The target is a Neprosin PEP catalytic domain-containing protein from Poaceae, possibly just one domain of it.

Target sequence: MDYKVVAMLICFLCASNDLSTVDAFGRMQTNETFLASPRSAPFVLPRRNKSQYKSKNDYHHFIFHYWIAGWRTTLSSHGARVKIGIWGSQGQCQSQESGASMYLYNSDQDDSSINLIQDGFHVLPDLYKNNDVHFFIRWMKDYYKSTGCYNLECPGFVPASGAALVPGQAVAPPSTYDRDDRYITISLHADPNTGDWVLYRDDLHKPSFLGHFPKELCPKLYGIAPGVGWIGFVYYQDRDQGGPAMGSGHFPEEGQRKAAYFKNIKLFDSKANVYDPSALARLVSAPRCYKVSEVLHARKDGYMFYYGGPASCMG

Starting minibinder, 69 residues: MRRRYIITFVLDPDAESPEAQIWALIFIMPYVVRFKDRLRRRDGDPDGAAEDARALADSIREAIRELRR

Co-folded model of the target and the binder:
């Protein structure tokens, strides 16, 4: 199946002051969720052309892309710490997101209850009404049916008074290609005494408490995380001209000060001692456009990897 | 009279593993649910928004099961 349907310049128009957003598609009704079948590869539904479809019973097609490049654990842990290089994205369309995050994950066998706690940095103009990089958190416990939110938009995360970094706070300046290397170190781990998931900023000489997720917030993450991951990610809809840059917009092979990274990766044990990761598995969902390096072990940077890929890649 | 939407999730057959595709589906679901909810509220159909969230979650869960085999 070829997705080279009529190329829309919506991303350019959004970046050029076009205030017509995704909400400009007019009134819509939902009758079905249309999901490409996993058994069918090529996976995109060949029966319908995207933006060309018009009829008396007009259907509005929304084609969603979400791509990741990163690594995850294959063994349980009690949290993680990581240094994240901070990259912005100039001129990103309002309907797009790019970012880097660490997450904790569990679900039951039938995926009826997906629990996720996520923290990181992203550019999401739809949320913040600007193209700045923001620190963010997000969580869910019920497969997004009724729980989960960004930052402090709903009850969940309990911020520390006077925290050095607040969920939703803009972070500036970002890294610049082949120049400034800007970063923040974040840890999220189960507190041995309370069982809460405590969030810290660790790059300020001393760990600085940011707040916590109550231990009861995500029942499948009570006391332990079966999965932890570190990903660069992008989100966009098909009416855009390909997706945003992931990370710096440069491939991992370019390395220090040119590619985005996750460095000094540590896991937490049940006593809140840190240890080195092992048995990590790759997560690369669109390898033509967005890549990761192998996990490297360097004296200063510890366990680390580079990730990223260019804007407007049409896989 | 209720409007109809077609929602497509793109999976890359060149993904390095089925697991990478599964994680992409896990992460995309809240964006799509919030997007449809916004459209339904603009159309004045909040009950439709709740039905869509449930149907979407069920559809994504089924796709994840097929990818896990």
């Amino acid at each position: 199946m070829d997705y080279k349907v009529v190329a829309m310049l919506i991303c350019f128009l959004c970046a050029s002051n076009d205030l017509s957003t995704v909400d400009a598609f007019g009134r819509m009704q939902t009758n079905e969720t249309f999901l490409a079948s996993p058994r069918s590869a090529p996976f995109v539904l060949p029966r319908r052309n995207k933006s060309q479809y018009k009829s008396k019973n007009d259907y509005h097609h929304f084609i969603f892309h979400y791509w990741i490049a990163g690594w995850r654990t294959t063994l349980s842990s009690h949290g993680a710490r990581v240094k994240i290089g901070i990259w912005g994205s100039q001129g990103q369309c309002q309907s797009q997101e790019s970012g880097a995050s660490m997450y904790l994950y569990n679900s039951d066998q039938d995926d009826s209850s997906i629990n996720l706690i996520q923290d990181g940095f992203h550019v999401l103009p739809d949320l913040y009404k600007n193209n700045d990089v923001h620190f963010f958190i997000r969580w869910m416990k019920d497969y997004y049916k009724s729980t989960g939110c960004y930052n402090l938009e709903c009850p969940g995360f309990v911020p520390a008074s006077g925290a050095a970094l607040v969920p939703g706070q803009a972070v500036a300046p970002p890294s610049t290609y082949d120049r400034d290397d800007r970063y923040i170190t974040i840890s999220l781990h189960a507190d041995p005494n309370t069982g809460d998931w405590v969030l810290y900023r660790d790059d300020l000489h001393k760990p600085s408490f940011l707040g916590h997720f109550p231990k009861e917030l995500c029942p499948k993450l009570y006391g332990i995380a079966p999965g932890v991951g570190w990903i660069g990610f992008v989100y966009y809809q098909d009416r855009d001209q390909g997706g945003p840059a992931m990370g710096s917009g440069h491939f991992p092979e370019e390395g220090q000060r040119k590619a985005a990274y996750f460095k000094n990766i540590k896991l937490f044990d049940s006593k809140a001692n840190v240890y080195d990761p092992s048995a990590l598995a790759r997560l690369v969902s669109a390898p033509r456009c967005y890549k990761v390096s192998e996990v490297l072990h360097a004296r200063k940077d510890g366990y680390m990897f580079y990730y990223g890929g260019p804007a407007s890649c049409m896989g | 009279m209720r409007r109809r939407y077609i929602i497509t999730f793109v999976l890359d057959p060149d993904a390095e593993s089925p697991e990478a595709q599964i994680w992409a589906l896990i992460f995309i679901m809240p964006y799509v649910v919030r997007f449809k909810d916004r459209l339904r509220r603009r159309d004045g159909d909040p009950d439709g928004a709740a039905e869509d969230a449930r149907a979407l979650a069920d559809s994504i869960r089924e796709a994840i099961r097929e990818l896990r085999r």

Every structure here is a computed prediction, and every effect on binding is judged from that modelled interface rather than measured.

We begin by changing Phe9 to Glu. This phenylalanine sits on the binder's strand and rests against the target's Phe64. Predicted affinity is lower. The glutamate only grazes target Phe64 and Tyr66, the binder shifts, and its Glu19 loses a salt bridge to target Arg72. A charge is probably a poor match for these aromatic neighbours. The starting design remains our template, the best design so far, on which each step builds.

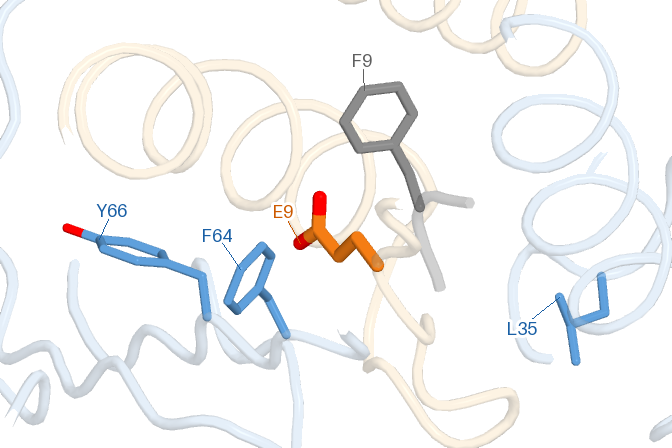
Phe9 to Glu near target Phe64 and Tyr66, with the old side chain in gray, the new one in orange and target residues in blue. Each close-up shows one of several predicted models, with close polar atoms joined by dashes; some don't hold up in repeat predictions, and the text doesn't count them.

Next is Tyr5 to Arg, in the loop before the strand, where the tyrosine lies against target His60 and Phe62. This variant is predicted to bind about as well as the template. Arginine still touches target Phe62 and also reaches Cys14, so its long side chain may stand in for the ring. We keep the tyrosine.

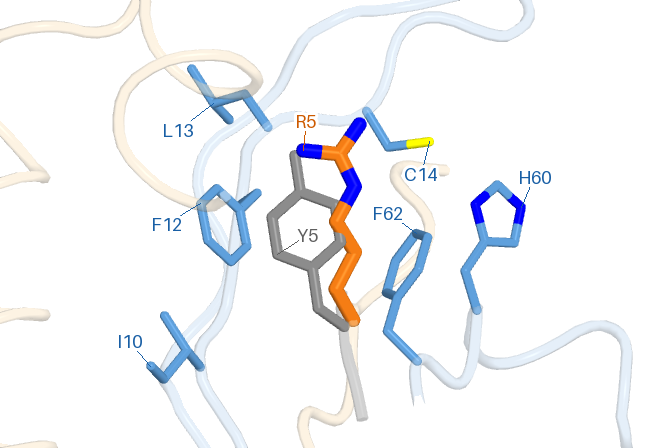
Tyr5 to Arg near target Cys14, His60 and Phe62, with the old binder laid onto the new pose.

In the binder's first helix, we take Leu39 to Ile. The leucine has no consistent contact with the target. Predicted affinity is essentially unchanged. Isoleucine finds no lasting partner either, which may be why the swap matters so little, and the template stands.

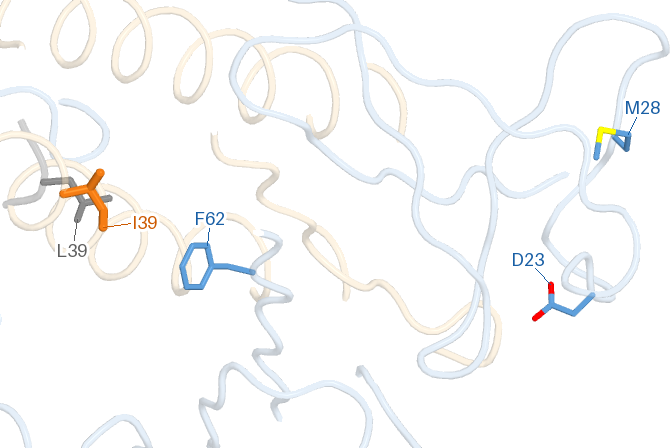
Leu39 to Ile, shown with target Asp23, Met28 and Phe62.

Earlier in that helix comes Ala24 to Thr. The alanine just brushes target Tyr66, Ile68 and Ser285. The prediction for binding stays level. Threonine settles against target Tyr66, so there appears to be room for a slightly larger group, with little reward for filling it. We don't carry it forward.

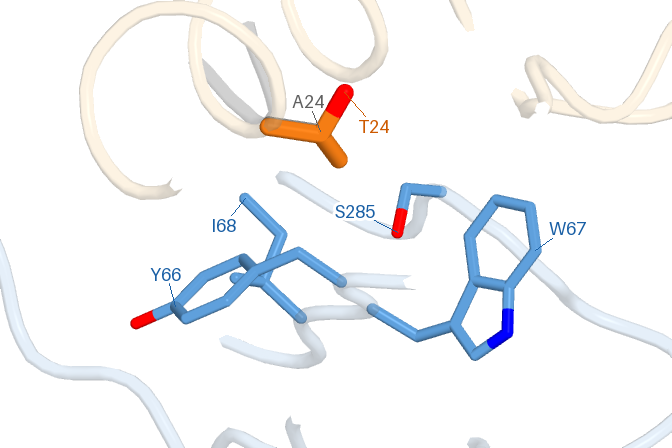
Ala24 to Thr among target Tyr66, Trp67, Ile68 and Ser285.

At the same lightly touching position, we now change Ala24 to Tyr. The design is predicted to bind far worse. It can no longer be placed on the target with confidence, so we have no new contacts to read. The likely explanation is size: a space that accepts alanine or threonine may not hold an aromatic ring. Alanine stays.

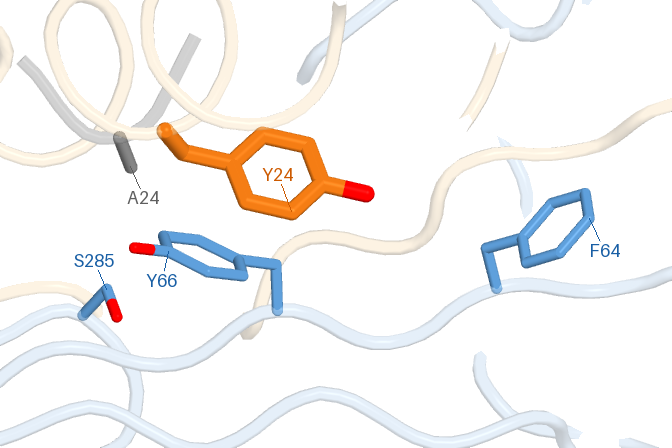
Ala24 to Tyr, shown with target Phe64, Tyr66 and Ser285.

The next step is Leu39 to Ala, trimming the first-helix side chain that lacks a regular target partner. Predicted affinity holds steady, and the template is unchanged. Alanine makes no stable contact either. Taken with isoleucine, this suggests that the interface is fairly indifferent to which of these nonpolar groups sits here.

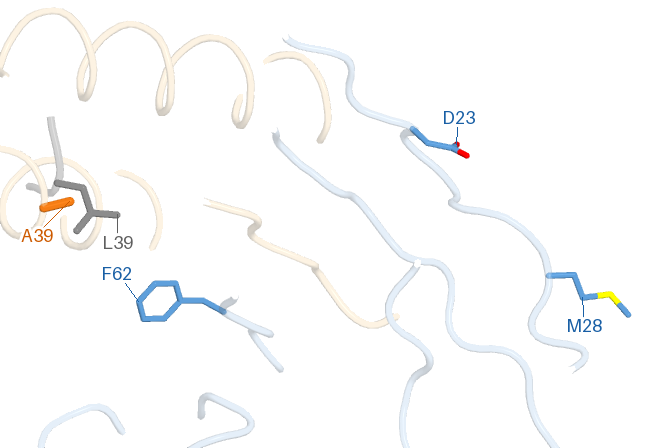
Leu39 to Ala, with target Asp23, Met28 and Phe62 in view.

In the loop between the binder's strand and first helix, we change Asp14 to Gln. The aspartate touches target Pro287 and forms a salt bridge with Arg288. The variant is predicted to bind much as before. Glutamine contacts both residues and hydrogen bonds to the arginine, so a neutral polar group can apparently replace the charge pair. We stay with aspartate.

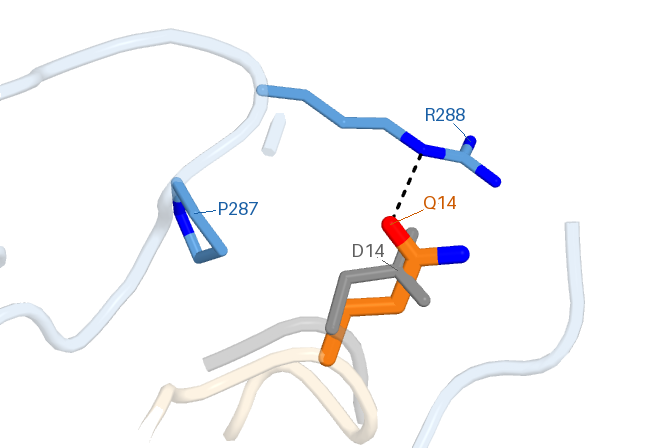
Asp14 to Gln beside target Pro287 and Arg288.

Arg2 to Glu reverses a charge near the binder's amino terminus, where the arginine has no settled contact. There is no real change in predicted affinity. In a shifted pose the glutamate meets target Met28, but that contact seems to add little, and the substitution is set aside.

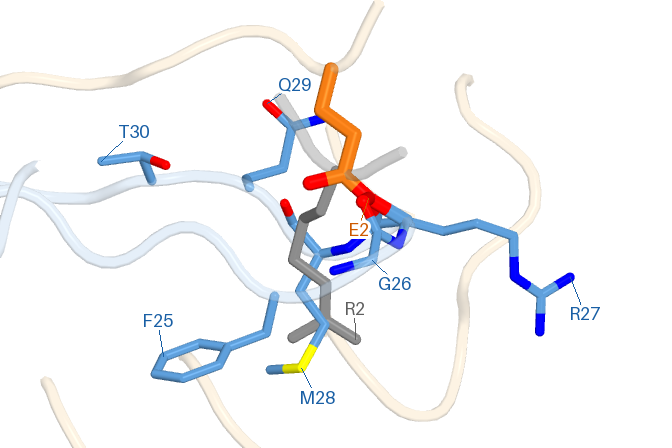
Arg2 to Glu near target Arg27, Met28 and Gln29.

Over in the binder's second helix, we take Ala63 to Arg. The alanine doesn't reliably touch the target. Predicted binding is about the same. The arginine finds no firm partner, so this position probably lies outside the working interface. We leave the template as it is.

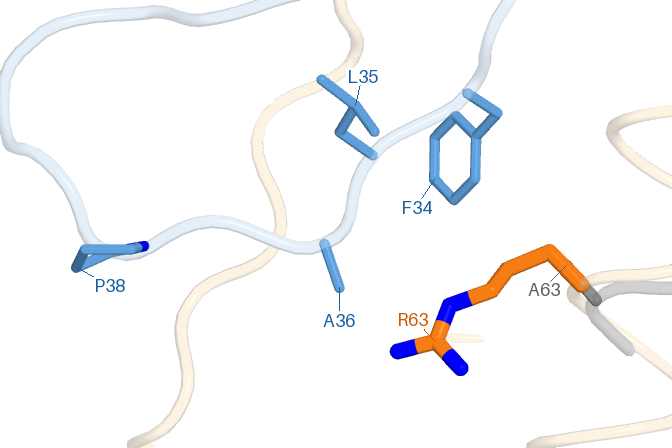
Ala63 to Arg, shown with target residues 34, 35, 36 and 38.

Back on the strand, the substitution is Phe9 to Ile, replacing the ring that leans on target Phe64. Predicted affinity is higher, and this becomes the template. Isoleucine contacts target Met8. As the pose shifts, binder Arg34 gains a salt bridge to target Glu153 and binder Phe35 reaches target Gln237, although binder Met29 leaves target Tyr144. Considering glutamate as well, we can infer that the position prefers a nonpolar side chain but needs no ring. Beta-branched residues also suit strands, which may help seat the binder.

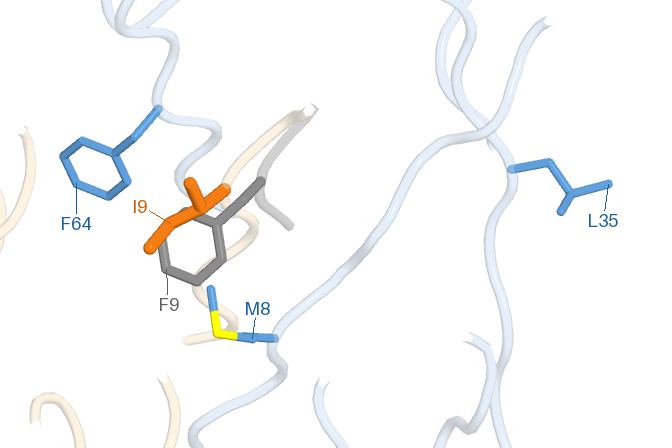
Phe9 to Ile near target Met8 and Phe64.

With Ile9 in place, we change Val10 to Arg. Just past the strand, this valine makes a backbone hydrogen bond to target Phe64 and lies against His65 and Trp67. The result is a near tie in predicted affinity. Arginine keeps the backbone bond and the His65 contact but gives up Trp67. Perhaps the backbone pairing matters more here than the side chain. Valine remains.

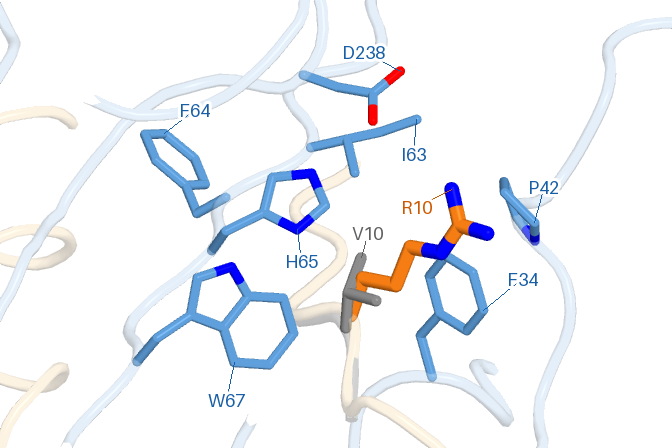
Val10 to Arg beside target Phe64, His65 and Trp67.

Now take Arg2 to Tyr. In the current template, this arginine near the binder's tip touches target Leu13. The design is predicted to bind neither better nor worse. Tyrosine only skims target Ala15, while contacts elsewhere come and go. As with glutamate, the position appears permissive, and we keep the arginine.

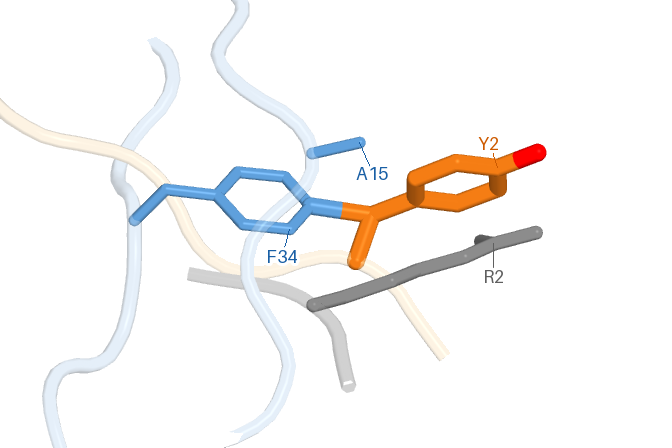
Arg2 to Tyr near target Ala15 and Phe34, with the old binder superimposed on the new pose.

Returning to the second helix, we change Ala63 to Pro. The alanine now makes glancing contact with target Met8. Predicted affinity hardly moves. Proline has no steady partner on the target, and although it usually disrupts helices, any distortion this near the chain's end may cost little. It isn't carried forward.

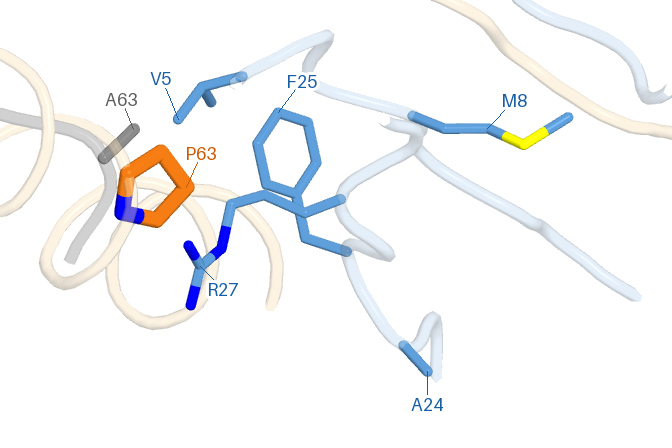
Ala63 to Pro, shown with target Val5, Met8 and Phe25.

Our next substitution is Ala20 to Tyr, early in the first helix, where the alanine nestles against target Leu283, Val284 and Ser285. Predicted affinity is far lower. Tyrosine contacts target Arg282, Leu283 and Val284, and even hydrogen bonds to the Arg282 backbone. But the binder's neighbouring loop pays: Glu16 loses its salt bridge to target Arg282, Ala15 leaves target Ser285, and Asp12 slips from target Ala286 to Ser285. The ring probably crowds a close fit, so alanine stays.

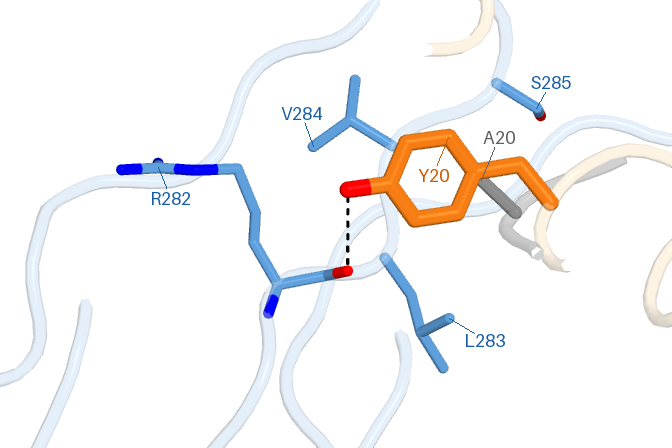
Ala20 to Tyr against target Arg282, Leu283, Val284 and Ser285.

In the second helix, we change Ala53 to Arg. The alanine scarcely reaches target Lys145. This design is predicted to bind better and takes over as the template. Arginine lies against that lysine despite their like charges, possibly because its length lets it engage the surrounding target loop. The pose also moves: binder Trp23 trades target Leu283 for Leu116, and binder Tyr31 gains a hydrogen bond to target Tyr150. The benefit may therefore not be purely local.

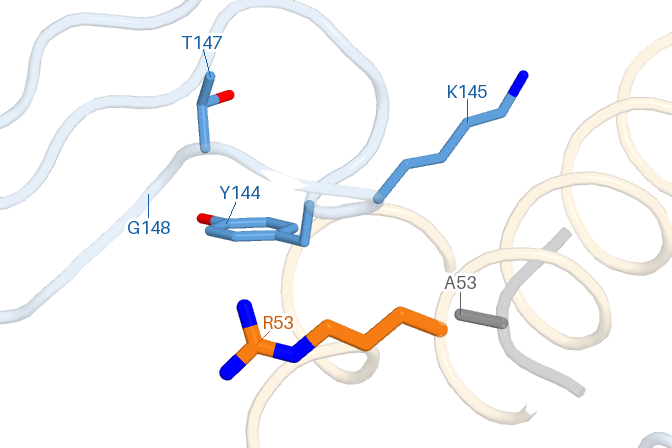
Ala53 to Arg beside target Tyr144, Lys145, Thr147 and Gly148.

On the template carrying Ile9 and Arg53, we take Tyr31 to Asp. This first-helix tyrosine sits against target Tyr66, Glu97 and Tyr235, and hydrogen bonds to Glu97 and Tyr150. Predicted affinity comes out higher, and the substitution is kept. Aspartate retains the Tyr235 contact, but loses those hydrogen bonds and puts a negative charge near target Glu97, so its own contacts don't explain the gain. One possibility is that the smaller residue lets the helix resettle: binder Pro30 now meets target Met140 and Tyr150, and binder Trp23 regains target Leu283, though binder Ile28 leaves target Phe64 and His65.

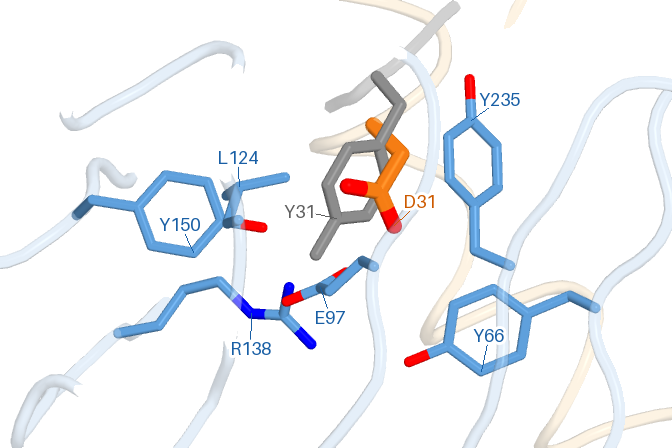
Tyr31 to Asp among target Tyr66, Glu97, Tyr150 and Tyr235.

The best design in the series thus combines Phe9 to Ile, Ala53 to Arg and Tyr31 to Asp. It is predicted to bind far better than the start, with a confidently modelled interface.

Final sequence: MRRRYIITIVLDPDAESPEAQIWALIFIMPDVVRFKDRLRRRDGDPDGAAEDRRALADSIREAIRELRR

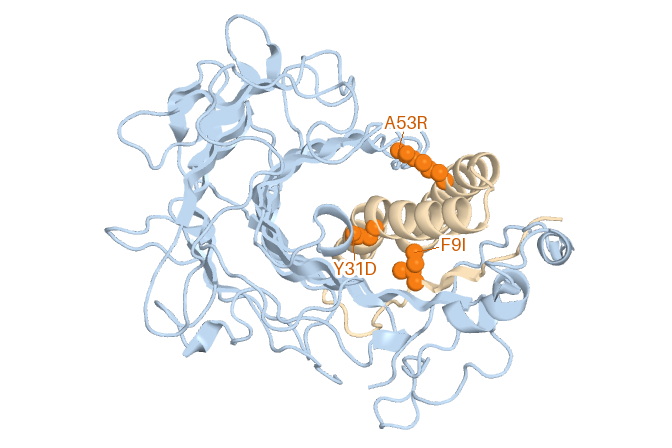
The whole final complex, with the target in pale blue, the binder in pale orange and the side chains that differ from the start as orange spheres.

So what does this target want? The predictions favor a binder whose Ile6, Thr8 and Val10 pair through their backbones with target His60, Phe62 and Phe64. Beside that strand, they favor a helix with a largely hydrophobic face: Trp23 and Phe27 around target Tyr103, Ile28 on target Tyr66 and Tyr235, Met29 and Pro30 on target Tyr144, and Val32 and Phe35 on target Phe64. Complementary charges surround this core, with binder Asp14 and Glu16 meeting target Arg288 and Arg282, binder Arg34 and Arg38 meeting target Asp126, and binder Arg68 meeting target Asp111. Most of these positions were never varied, so their roles rest on the modelled structure alone.

Among the binder positions that were varied, the predictions favor a branched nonpolar residue at 9, small residues at 20 and 24, and arginine at 53, which in the final model hydrogen bonds to the backbone of the target loop from Tyr144 to Gly148. They also prefer aspartate to tyrosine at 31, for uncertain reasons, while positions 2, 5, 10, 14, 39 and 63 tolerate the substitutions tried. What they tell us to avoid is a negative charge at 9 and, above all, a bulky ring at 20 or 24, where the helix lies close against the target.